Antibody Fv variants against a GNAT family acetyltransferase

A phenylalanine on a β-strand marks the binding site on this target, a GNAT family acetyltransferase from Actinomycetes. The site also takes in methionines, loops and charged helical residues. The binder is an antibody Fv. All structures and outcomes here are computed predictions, and none is measured.

Target sequence: MWAHILRLDPAPGRIVVAERDGRVAGFAFAGSAQHPDARKNTEPARDLHLFSIYLLADEHGAGAGHALLEATIGQNPAQLWVIGANEHARRFYERHGFEPDGCMVEDPELNGIVEFRMVR

Starting design: VH: EVQLVQSGAEVKKPGESLKISCKGSGYTFTSYWIGWVRQMPGKGLEWMGIIFAKSGFTRYSPSFQGQVTISADKSITTAYLQWSSLKASDTAMYYCARTYTYNGLDYWGQGTLVTVSS VL: DIVMTQTPLSSPVTLGQPASISCRSSQSLSYGDGDNPPSWLQQRPGQPPRLLIYDDGNRASGVPDRFSGSGAGTDFTLKISRVEAEDVGVYYCMQMVYLPFTFGGGTKVEIK

Here is the predicted structure of the unmutated complex.
């Protein structure tokens, strides 16, 4: 049961919050792929970047993830970074049309863990 | 059926160049990474580097950076491993293998034995 | 570089008995809520390596259910519940969490 999605405009991007029965169920954040946190010293593949999407565990599979994605990036082309070992995140993004584009970085902010870019 | 078919065994002399190939079929070649793995006689496995077939983006193990060149030709679904000047210590079995999201090397080529001796 | 240390080096096993192979990483492979366990490979004599286990203990296509992988952090295990003659070979763990990607040194399983 969804109560509503809250949008926090404008800069540095679009933040949306999902709420159920007065409790935050998740959030998502998207913005320009030109932002340094999106570029990570690479050339962007898309104009729009999904920086984060987070759901409480009991909200998985309830449609909240799809709703957050729609509210932040809609049906637009977009890019994101994901850790290769995160099976749950990869499958979610794949279901929503994302696929690896071949860009890989070692993220110094994450102790050098390998991330790869997915695009839609 | 997914297949990675490698070029045949090579016998070379020190100082010669060599380019070996790995042809992918049965899948969308441009959606996957191809990795190269060395196995010296009687030894374990060593990761040499990886290439994304669509873009040609590559990363090398530091041990192999500058020693080999990894490339791909997506029009013929083929990846390559290349030496400009072979050394006797390059004698080994060389495998190609693919991965989608770094979650495992799920299909492997049959291997190319490279023998370098004078 | 992440060192993946496998034990034992050699595991002679009576047919039908279990085998257990350990892989230890030099630093934790966990990040956030992800355990990021290594994959496991089998190399039968004279053959290329073959993927057995990937992600969170998933068996690759065609791998029998007597193979299982477990562990988190720095300690990982591959188990064979009942060793068969076709299981003879060398087993490797592989991490693809940090560059350079690295393999364990290998564990030889053989029938005694």
């Amino acid at each position: 049961m969804w109560a509503h999605i809250l949008r926090l405009d404008p800069a540095p991007g679009r933040i949306v919050v999902a709420e159920r029965d007065g409790r935050v169920a998740g959030f998502a954040f998207a913005g320009s792929a030109q932002h340094p946190d999106a570029r990570k010293n690479t050339e962007p593949a898309r104009d729009l970047h999904l920086f984060s999407i987070y759901l409480l565990a009991d909200e998985h599979g309830a449609g909240a993830g799809h709703a957050l994605l729609e509210a932040t990036i809609g049906q637009n082309p977009a890019q994101l970074w994901v850790i290769g070992a995160n099976e749950h995140a990869r499958r979610f993004y794949e279901r929503h049309g994302f696929e690896p584009d071949g860009c890989m970085v070692e993220d110094p902010e994450l102790n050098g863990i390998v991330e790869f870019r997915m695009v839609r | 059926e997914v297949q990675l078919v490698q070029s045949g065994a090579e016998v070379k002399k020190p100082g010669e160049s060599l380019k070996i190939s790995c042809k992918g079929s049965g899948y969308t070649f441009t959606s996957y990474w191809i990795g190269w793995v060395r196995q010296m006689p009687g030894k374990g496995l060593e990761w040499m580097g990886i290439i994304f077939a669509k873009s040609g983006f590559t990363r090398y193990s530091p041990s192999f950076q500058g020693q080999v060149t990894i490339s791909a030709d997506k029009s013929i679904t083929t990846a390559y491993l290349q030496w400009s000047s072979l050394k006797a210590s390059d004698t080994a079995m060389y495998y190609c293998a693919r991965t989608y999201t770094y979650n495992g090397l799920d299909y492997w080529g049959q291997g190319t034995l490279v023998t370098v001796s004078s | 570089d992440i060192v993946m240390t496998q034990t034992p080096l050699s595991s002679p096993v009576t047919l039908g008995q279990p085998a257990s192979i350990s892989c230890r990483s030099s630093q934790s492979l966990s990040y956030g809520d992800g355990d990021n366990p290594p994959s496991w490979l089998q190399q039968r004599p004279g053959q290329p390596p073959r993927l057995l286990i990937y992600d969170d203990g998933n068996r690759a296509s065609g791998v029998p259910d007597r193979f299982s992988g477990s562990g988190a952090g720095t300690d990982f295990t591959l188990k064979i519940s009942r060793v068969e003659a076709e299981d003879v070979g060398v087993y490797y763990c592989m991490q693809m969490v940090y560059l350079p990607f690295t393999f364990g040194g290998g564990t030889k399983v053989e029938i005694k």

Binder residues carry the prefix H: (heavy chain) or L: (light chain), and target residues carry none. Numbering is sequential along each chain. Each round edits the current lead, initially the starting design.

Round 1. H:Arg59Met, L:Asn36Ile and L:Phe101Met replace residues that respectively rest on Met104, rest on Ala85, and graze Met104 and Val114. Predicted affinity comes out far behind the current lead. The variant has no reliable modelled placement, so contacts cannot explain the drop.

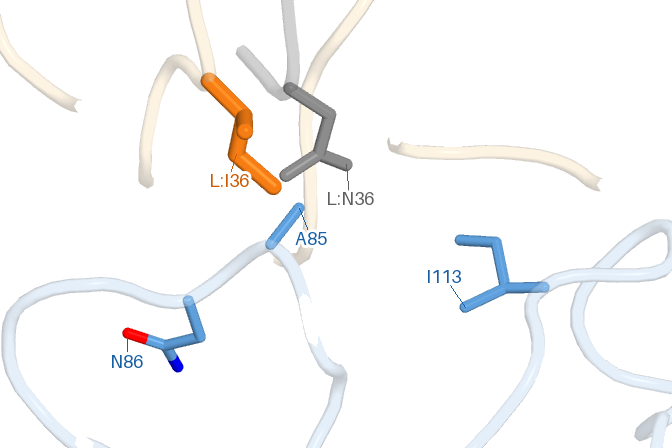
L:Asn36Ile is shown with Ala85, Asn86 and Ile113, the old side chain in gray, the new in orange and target residues in blue. These views use one predicted model apiece and draw its polar contacts as dashes; the text goes by what most predictions agree on, which may be fewer bonds.

Round 2. The edits are H:Thr101Gly, L:Asp56Glu and L:Leu99Ile. The threonine hydrogen-bonds to Arg90 and touches Phe116, the aspartate lies near Glu87, and the leucine covers Met104, Glu106 and Val114. With these edits, the binder's grip is predicted to stay about the same, and the current lead is kept. L:Ile99 retains the leucine's partners, while H:Gly101 loses Arg90. Eased repulsion at Glu87 and a new hydrogen bond from H:Tyr100 to Glu94 may compensate.

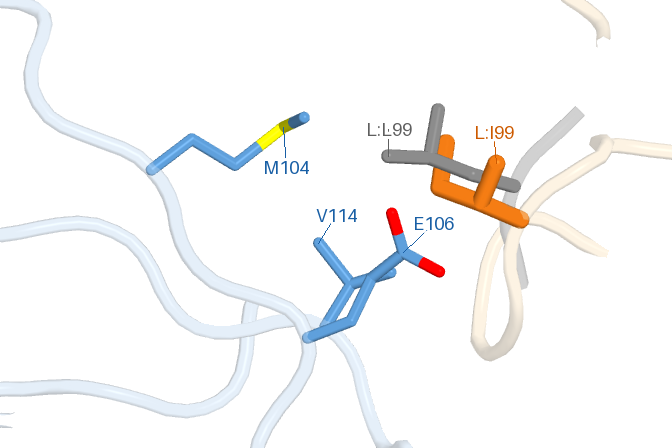
L:Leu99Ile is shown with Met104, Glu106 and Val114.

Round 3. H:Ser31Phe changes a CDR-H1 residue that just brushes Glu99. On this prediction, the edit would make binding far weaker. No dependable bound structure emerges, though the ring may be too bulky for this polar edge.

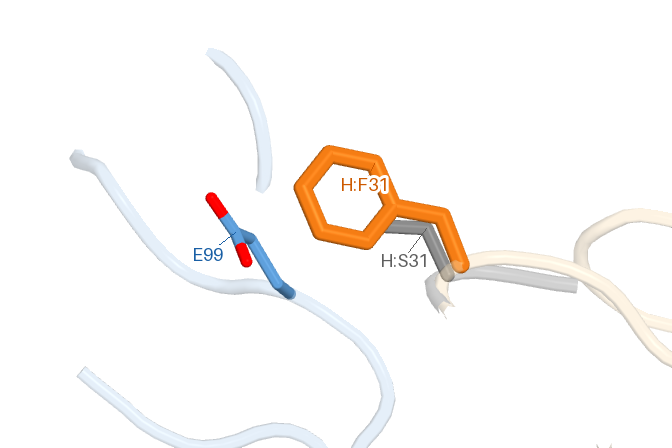
H:Ser31Phe is shown with Glu99.

Round 4. H:Trp33Tyr alters the CDR-H1 ring lying against the target's Gly102 and Met104. The variant is predicted to bind better and becomes the current lead. Tyrosine keeps only the Gly102 contact, so the contacts do not explain the gain; a smaller ring may simply fit the strand more easily.

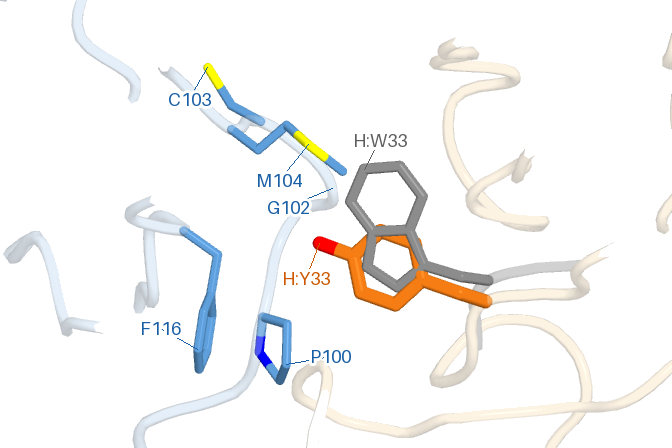
H:Trp33Tyr is shown with target residues including Gly102, Met104 and Phe116.

Round 5. H:Phe52Val, H:Asn103Pro and L:Val97Ile come together. The phenylalanine covers Pro100, Asp101 and Gly102, the asparagine meets Arg90, and the valine touches Ile113 while its backbone bonds to that of Val114. One would expect this variant to bind far more weakly than the current lead. Its position on the target is uncertain, and no single edit can be blamed.

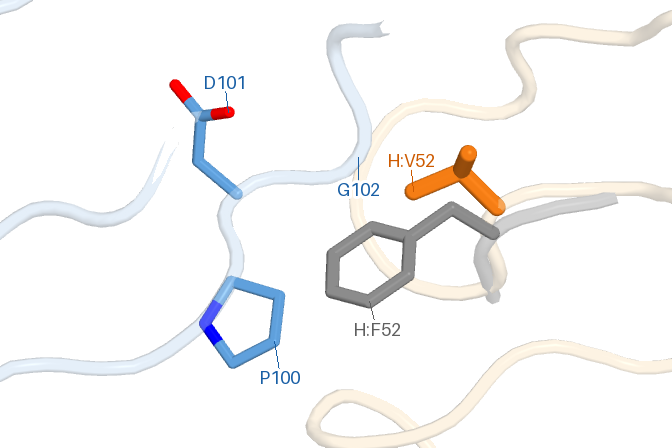
H:Phe52Val, laid onto the earlier design's pose, is shown with Pro100, Asp101 and Gly102.

Round 6. H:Tyr102Gly removes a CDR-H3 ring that contacts Met104 and Phe116. Computed affinity comes out ahead, and the edit is carried forward. The glycine only skims Gly84 and Phe116, but H:Tyr33 now reaches Phe116, and H:Tyr100 reaches Arg90 and Met118. H:Thr101 lets go of Arg90, and L:Tyr31 of Ile83. Removing the ring probably gives neighbouring side chains room to settle onto the hydrophobic surface.

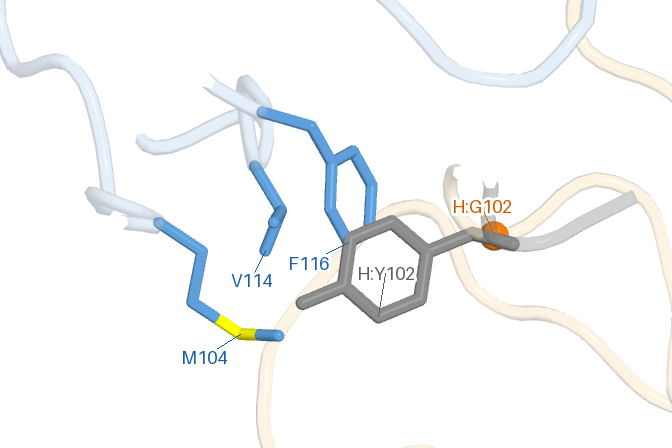
H:Tyr102Gly is shown with Met104, Val114 and Phe116.

Round 7. L:Phe101Ile replaces a CDR-L3 ring in marginal contact with Val114 and Phe116. With this edit, the modelled hold on the target loosens. Isoleucine makes no lasting contact. Since little direct contact is lost, the ring may matter by supporting nearby binder loops.

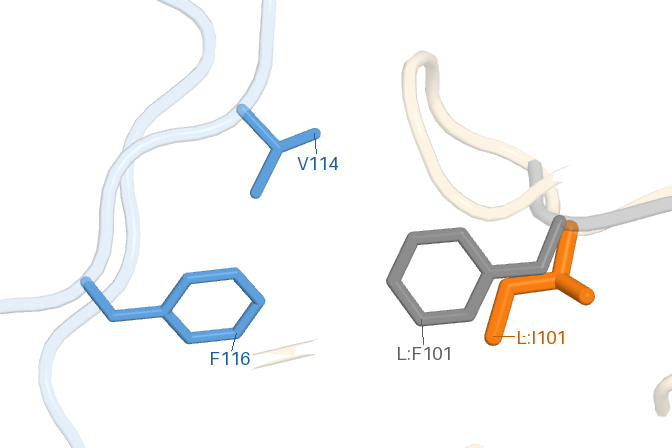
L:Phe101Ile is shown with Val114 and Phe116.

Round 8. The edits are H:Arg59Gly, H:Tyr100Phe and L:Asn58Asp. The arginine bonds to the Met104 backbone and forms a salt bridge with Glu106; the tyrosine hydrogen-bonds to Glu94, and the asparagine to Glu87. Together the edits are predicted to make binding weaker. All those bonds disappear, and L:Asp58 gains a salt bridge to Arg91 but sits near the like charge of Glu87. The lost polar pairings plausibly outweigh the gains, though the edits are not separated.

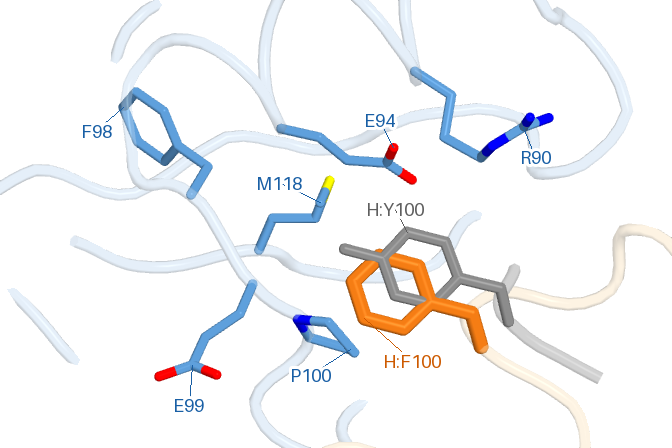
H:Tyr100Phe is shown with target residues including Arg90, Glu94, Pro100 and Met118.

Round 9. H:Tyr33Leu replaces a ring that now hydrogen-bonds to the target's Gly102 backbone and contacts Gly102, Met104 and Phe116. The variant is predicted to bind far worse. Leucine retains only Phe116, and the salt bridge from H:Lys54 to Glu99 also goes. A branched side chain seems unable to span this surface as a flat ring does.

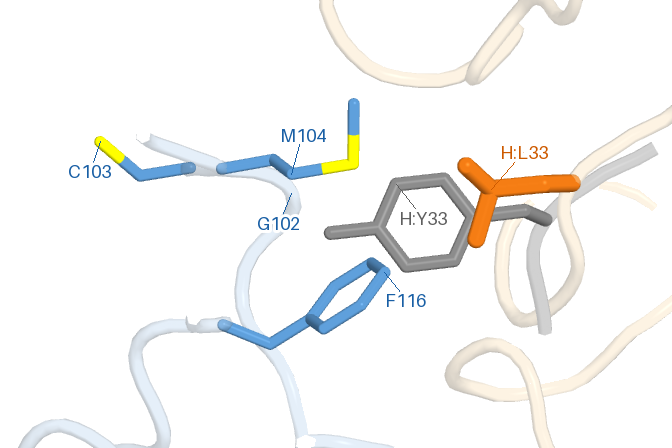
H:Tyr33Leu is shown with Gly102, Cys103, Met104 and Phe116.

Round 10. H:Ser31Asn, H:Tyr33Trp and H:Gly102Tyr change the serine bordering Glu99 and Pro100, the tyrosine on the target's Gly102 strand, and the glycine near Phe116. One would expect far weaker binding than with the current lead. The two restored rings resume their starting contacts, and H:Tyr100 loses Met118. Renewed crowding would agree with rounds 4 and 6, although H:Asn31 may contribute.

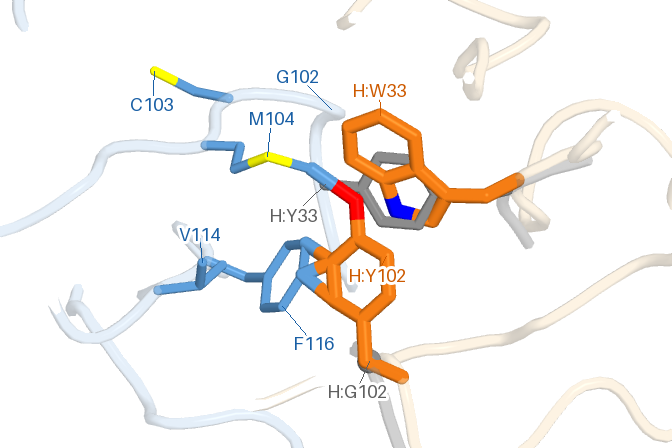
H:Tyr33Trp and H:Gly102Tyr are shown with target residues including Gly102, Met104, Val114 and Phe116.

Round 11. H:Phe52Leu, L:Asp55Leu and L:Phe101Met alter the ring over Pro100 to Gly102, the salt-bridge partner of Arg90, and the ring skirting Val114 and Phe116. Predicted affinity falls far behind. H:Leu52 keeps the same partners, but L:Leu55 cannot pair with Arg90, L:Met101 has no stable contact, and L:Asn58 loses its bond to Glu87. Poorer engagement of these charged residues is one likely contributor.

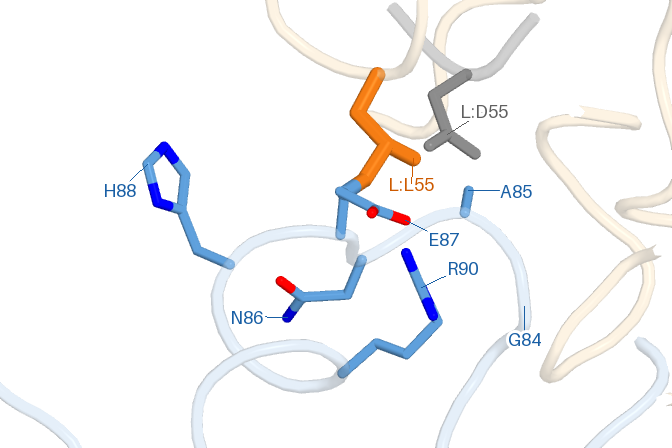
L:Asp55Leu is shown with target residues including Ala85, Glu87 and Arg90.

Round 12. The edits are H:Phe52Tyr, L:Tyr31Asn and L:Tyr98Arg. The first ring covers Pro100 to Gly102, the second Leu110, Asn111 and Ile113, and the third Gly112 and Ile113. With all three edits, the hold is predicted to loosen greatly. H:Tyr52 and L:Arg98 add hydrogen bonds to the backbones of Pro100 and Asn111, respectively, while L:Asn31 keeps only Ile113. The new bonds may not repay the lost cover over Leu110.

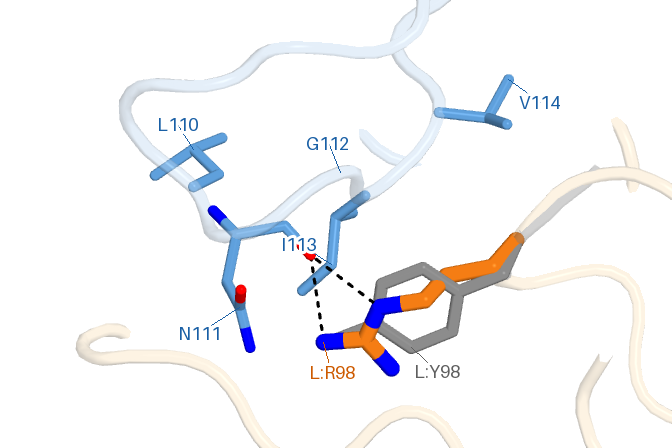
L:Tyr98Arg is shown with the target stretch from Leu110 to Val114.

Round 13. H:Tyr33Phe, H:Phe57His and H:Thr101Leu change the tyrosine bonded to the target's Gly102 backbone, a CDR-H2 ring on Gly102 and Cys103, and a threonine now touching Val82 and Phe116. On this prediction, the set would make binding stronger, and it is carried forward. H:Phe33 keeps its packing without the hydrogen bond, H:His57 and H:Ser55 bond to the Asp101 backbone, and H:Leu101 spans Arg90, Pro100, Phe116 and Met118. Fuller hydrophobic packing and the new bonds may both help, but no edit is isolated.

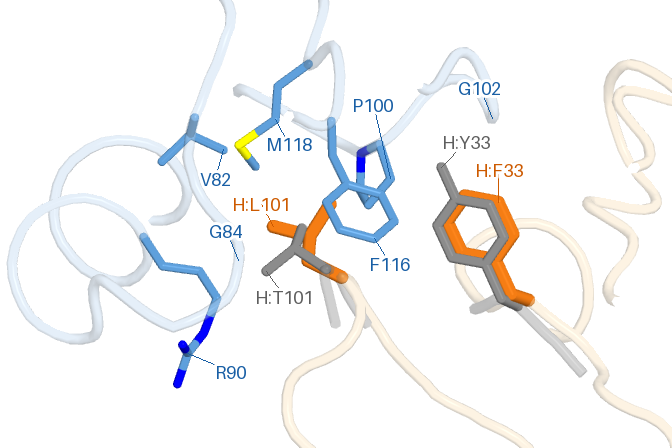
H:Thr101Leu and H:Tyr33Phe are shown with target residues including Arg90, Pro100, Gly102, Phe116 and Met118.

Round 14. L:Val97Leu lengthens a side chain on Ile113, at a position whose backbone bonds to that of Val114. The variant is predicted to bind about equally, so the current lead stays. Both interactions persist, probably because the backbone bond depends little on this side-chain change.

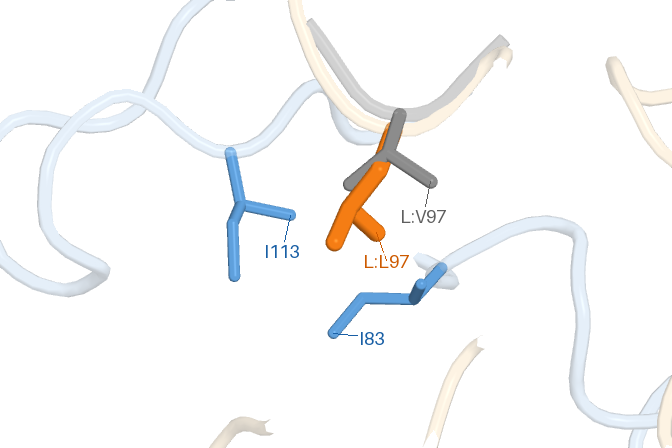
L:Val97Leu is shown with Ile83 and Ile113.

The best design overall is the round 13 variant, which differs from the start by H:Trp33Phe, H:Phe57His, H:Thr101Leu and H:Tyr102Gly. It is predicted to bind far better than the start, with a confidently modelled interface.

Final design: VH: EVQLVQSGAEVKKPGESLKISCKGSGYTFTSYFIGWVRQMPGKGLEWMGIIFAKSGHTRYSPSFQGQVTISADKSITTAYLQWSSLKASDTAMYYCARTYLGNGLDYWGQGTLVTVSS VL: DIVMTQTPLSSPVTLGQPASISCRSSQSLSYGDGDNPPSWLQQRPGQPPRLLIYDDGNRASGVPDRFSGSGAGTDFTLKISRVEAEDVGVYYCMQMVYLPFTFGGGTKVEIK

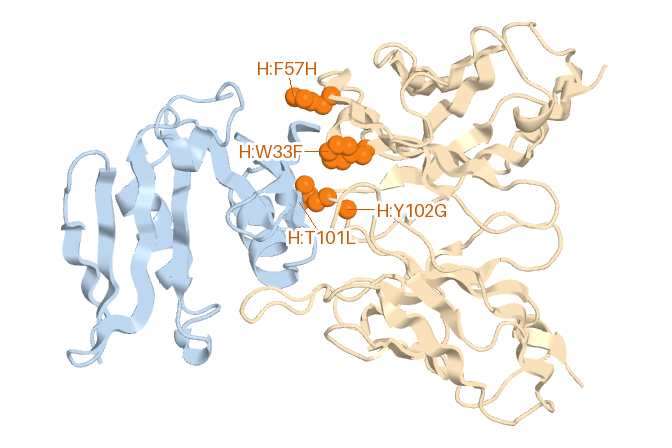
The final complex is shown with the target in pale blue, the binder in pale orange and side chains differing from the start as orange spheres.

The predictions favor a binder that covers the hydrophobic surface of Met104, Phe116 and Met118 without crowding it. Single edits support a six-membered aromatic ring at H:33, glycine at H:102, a small serine at H:31 and phenylalanine at L:101. Leucine at H:101 and histidine at H:57 are favored as part of a set, and L:97 accepts valine or leucine.

Less directly, combined edits favor keeping H:Phe52 over Pro100 and the light-chain tyrosines L:Tyr31 and L:Tyr98 around Ile113. They also favor polar partners for the target's charges: H:Arg59 for Glu106, H:Tyr100 for Glu94, L:Asp55 for Arg90 and L:Asn58 for Glu87. The predictions argue against tryptophan or leucine at H:33, bulky rings at H:31 or H:102, and stripping away those polar partners.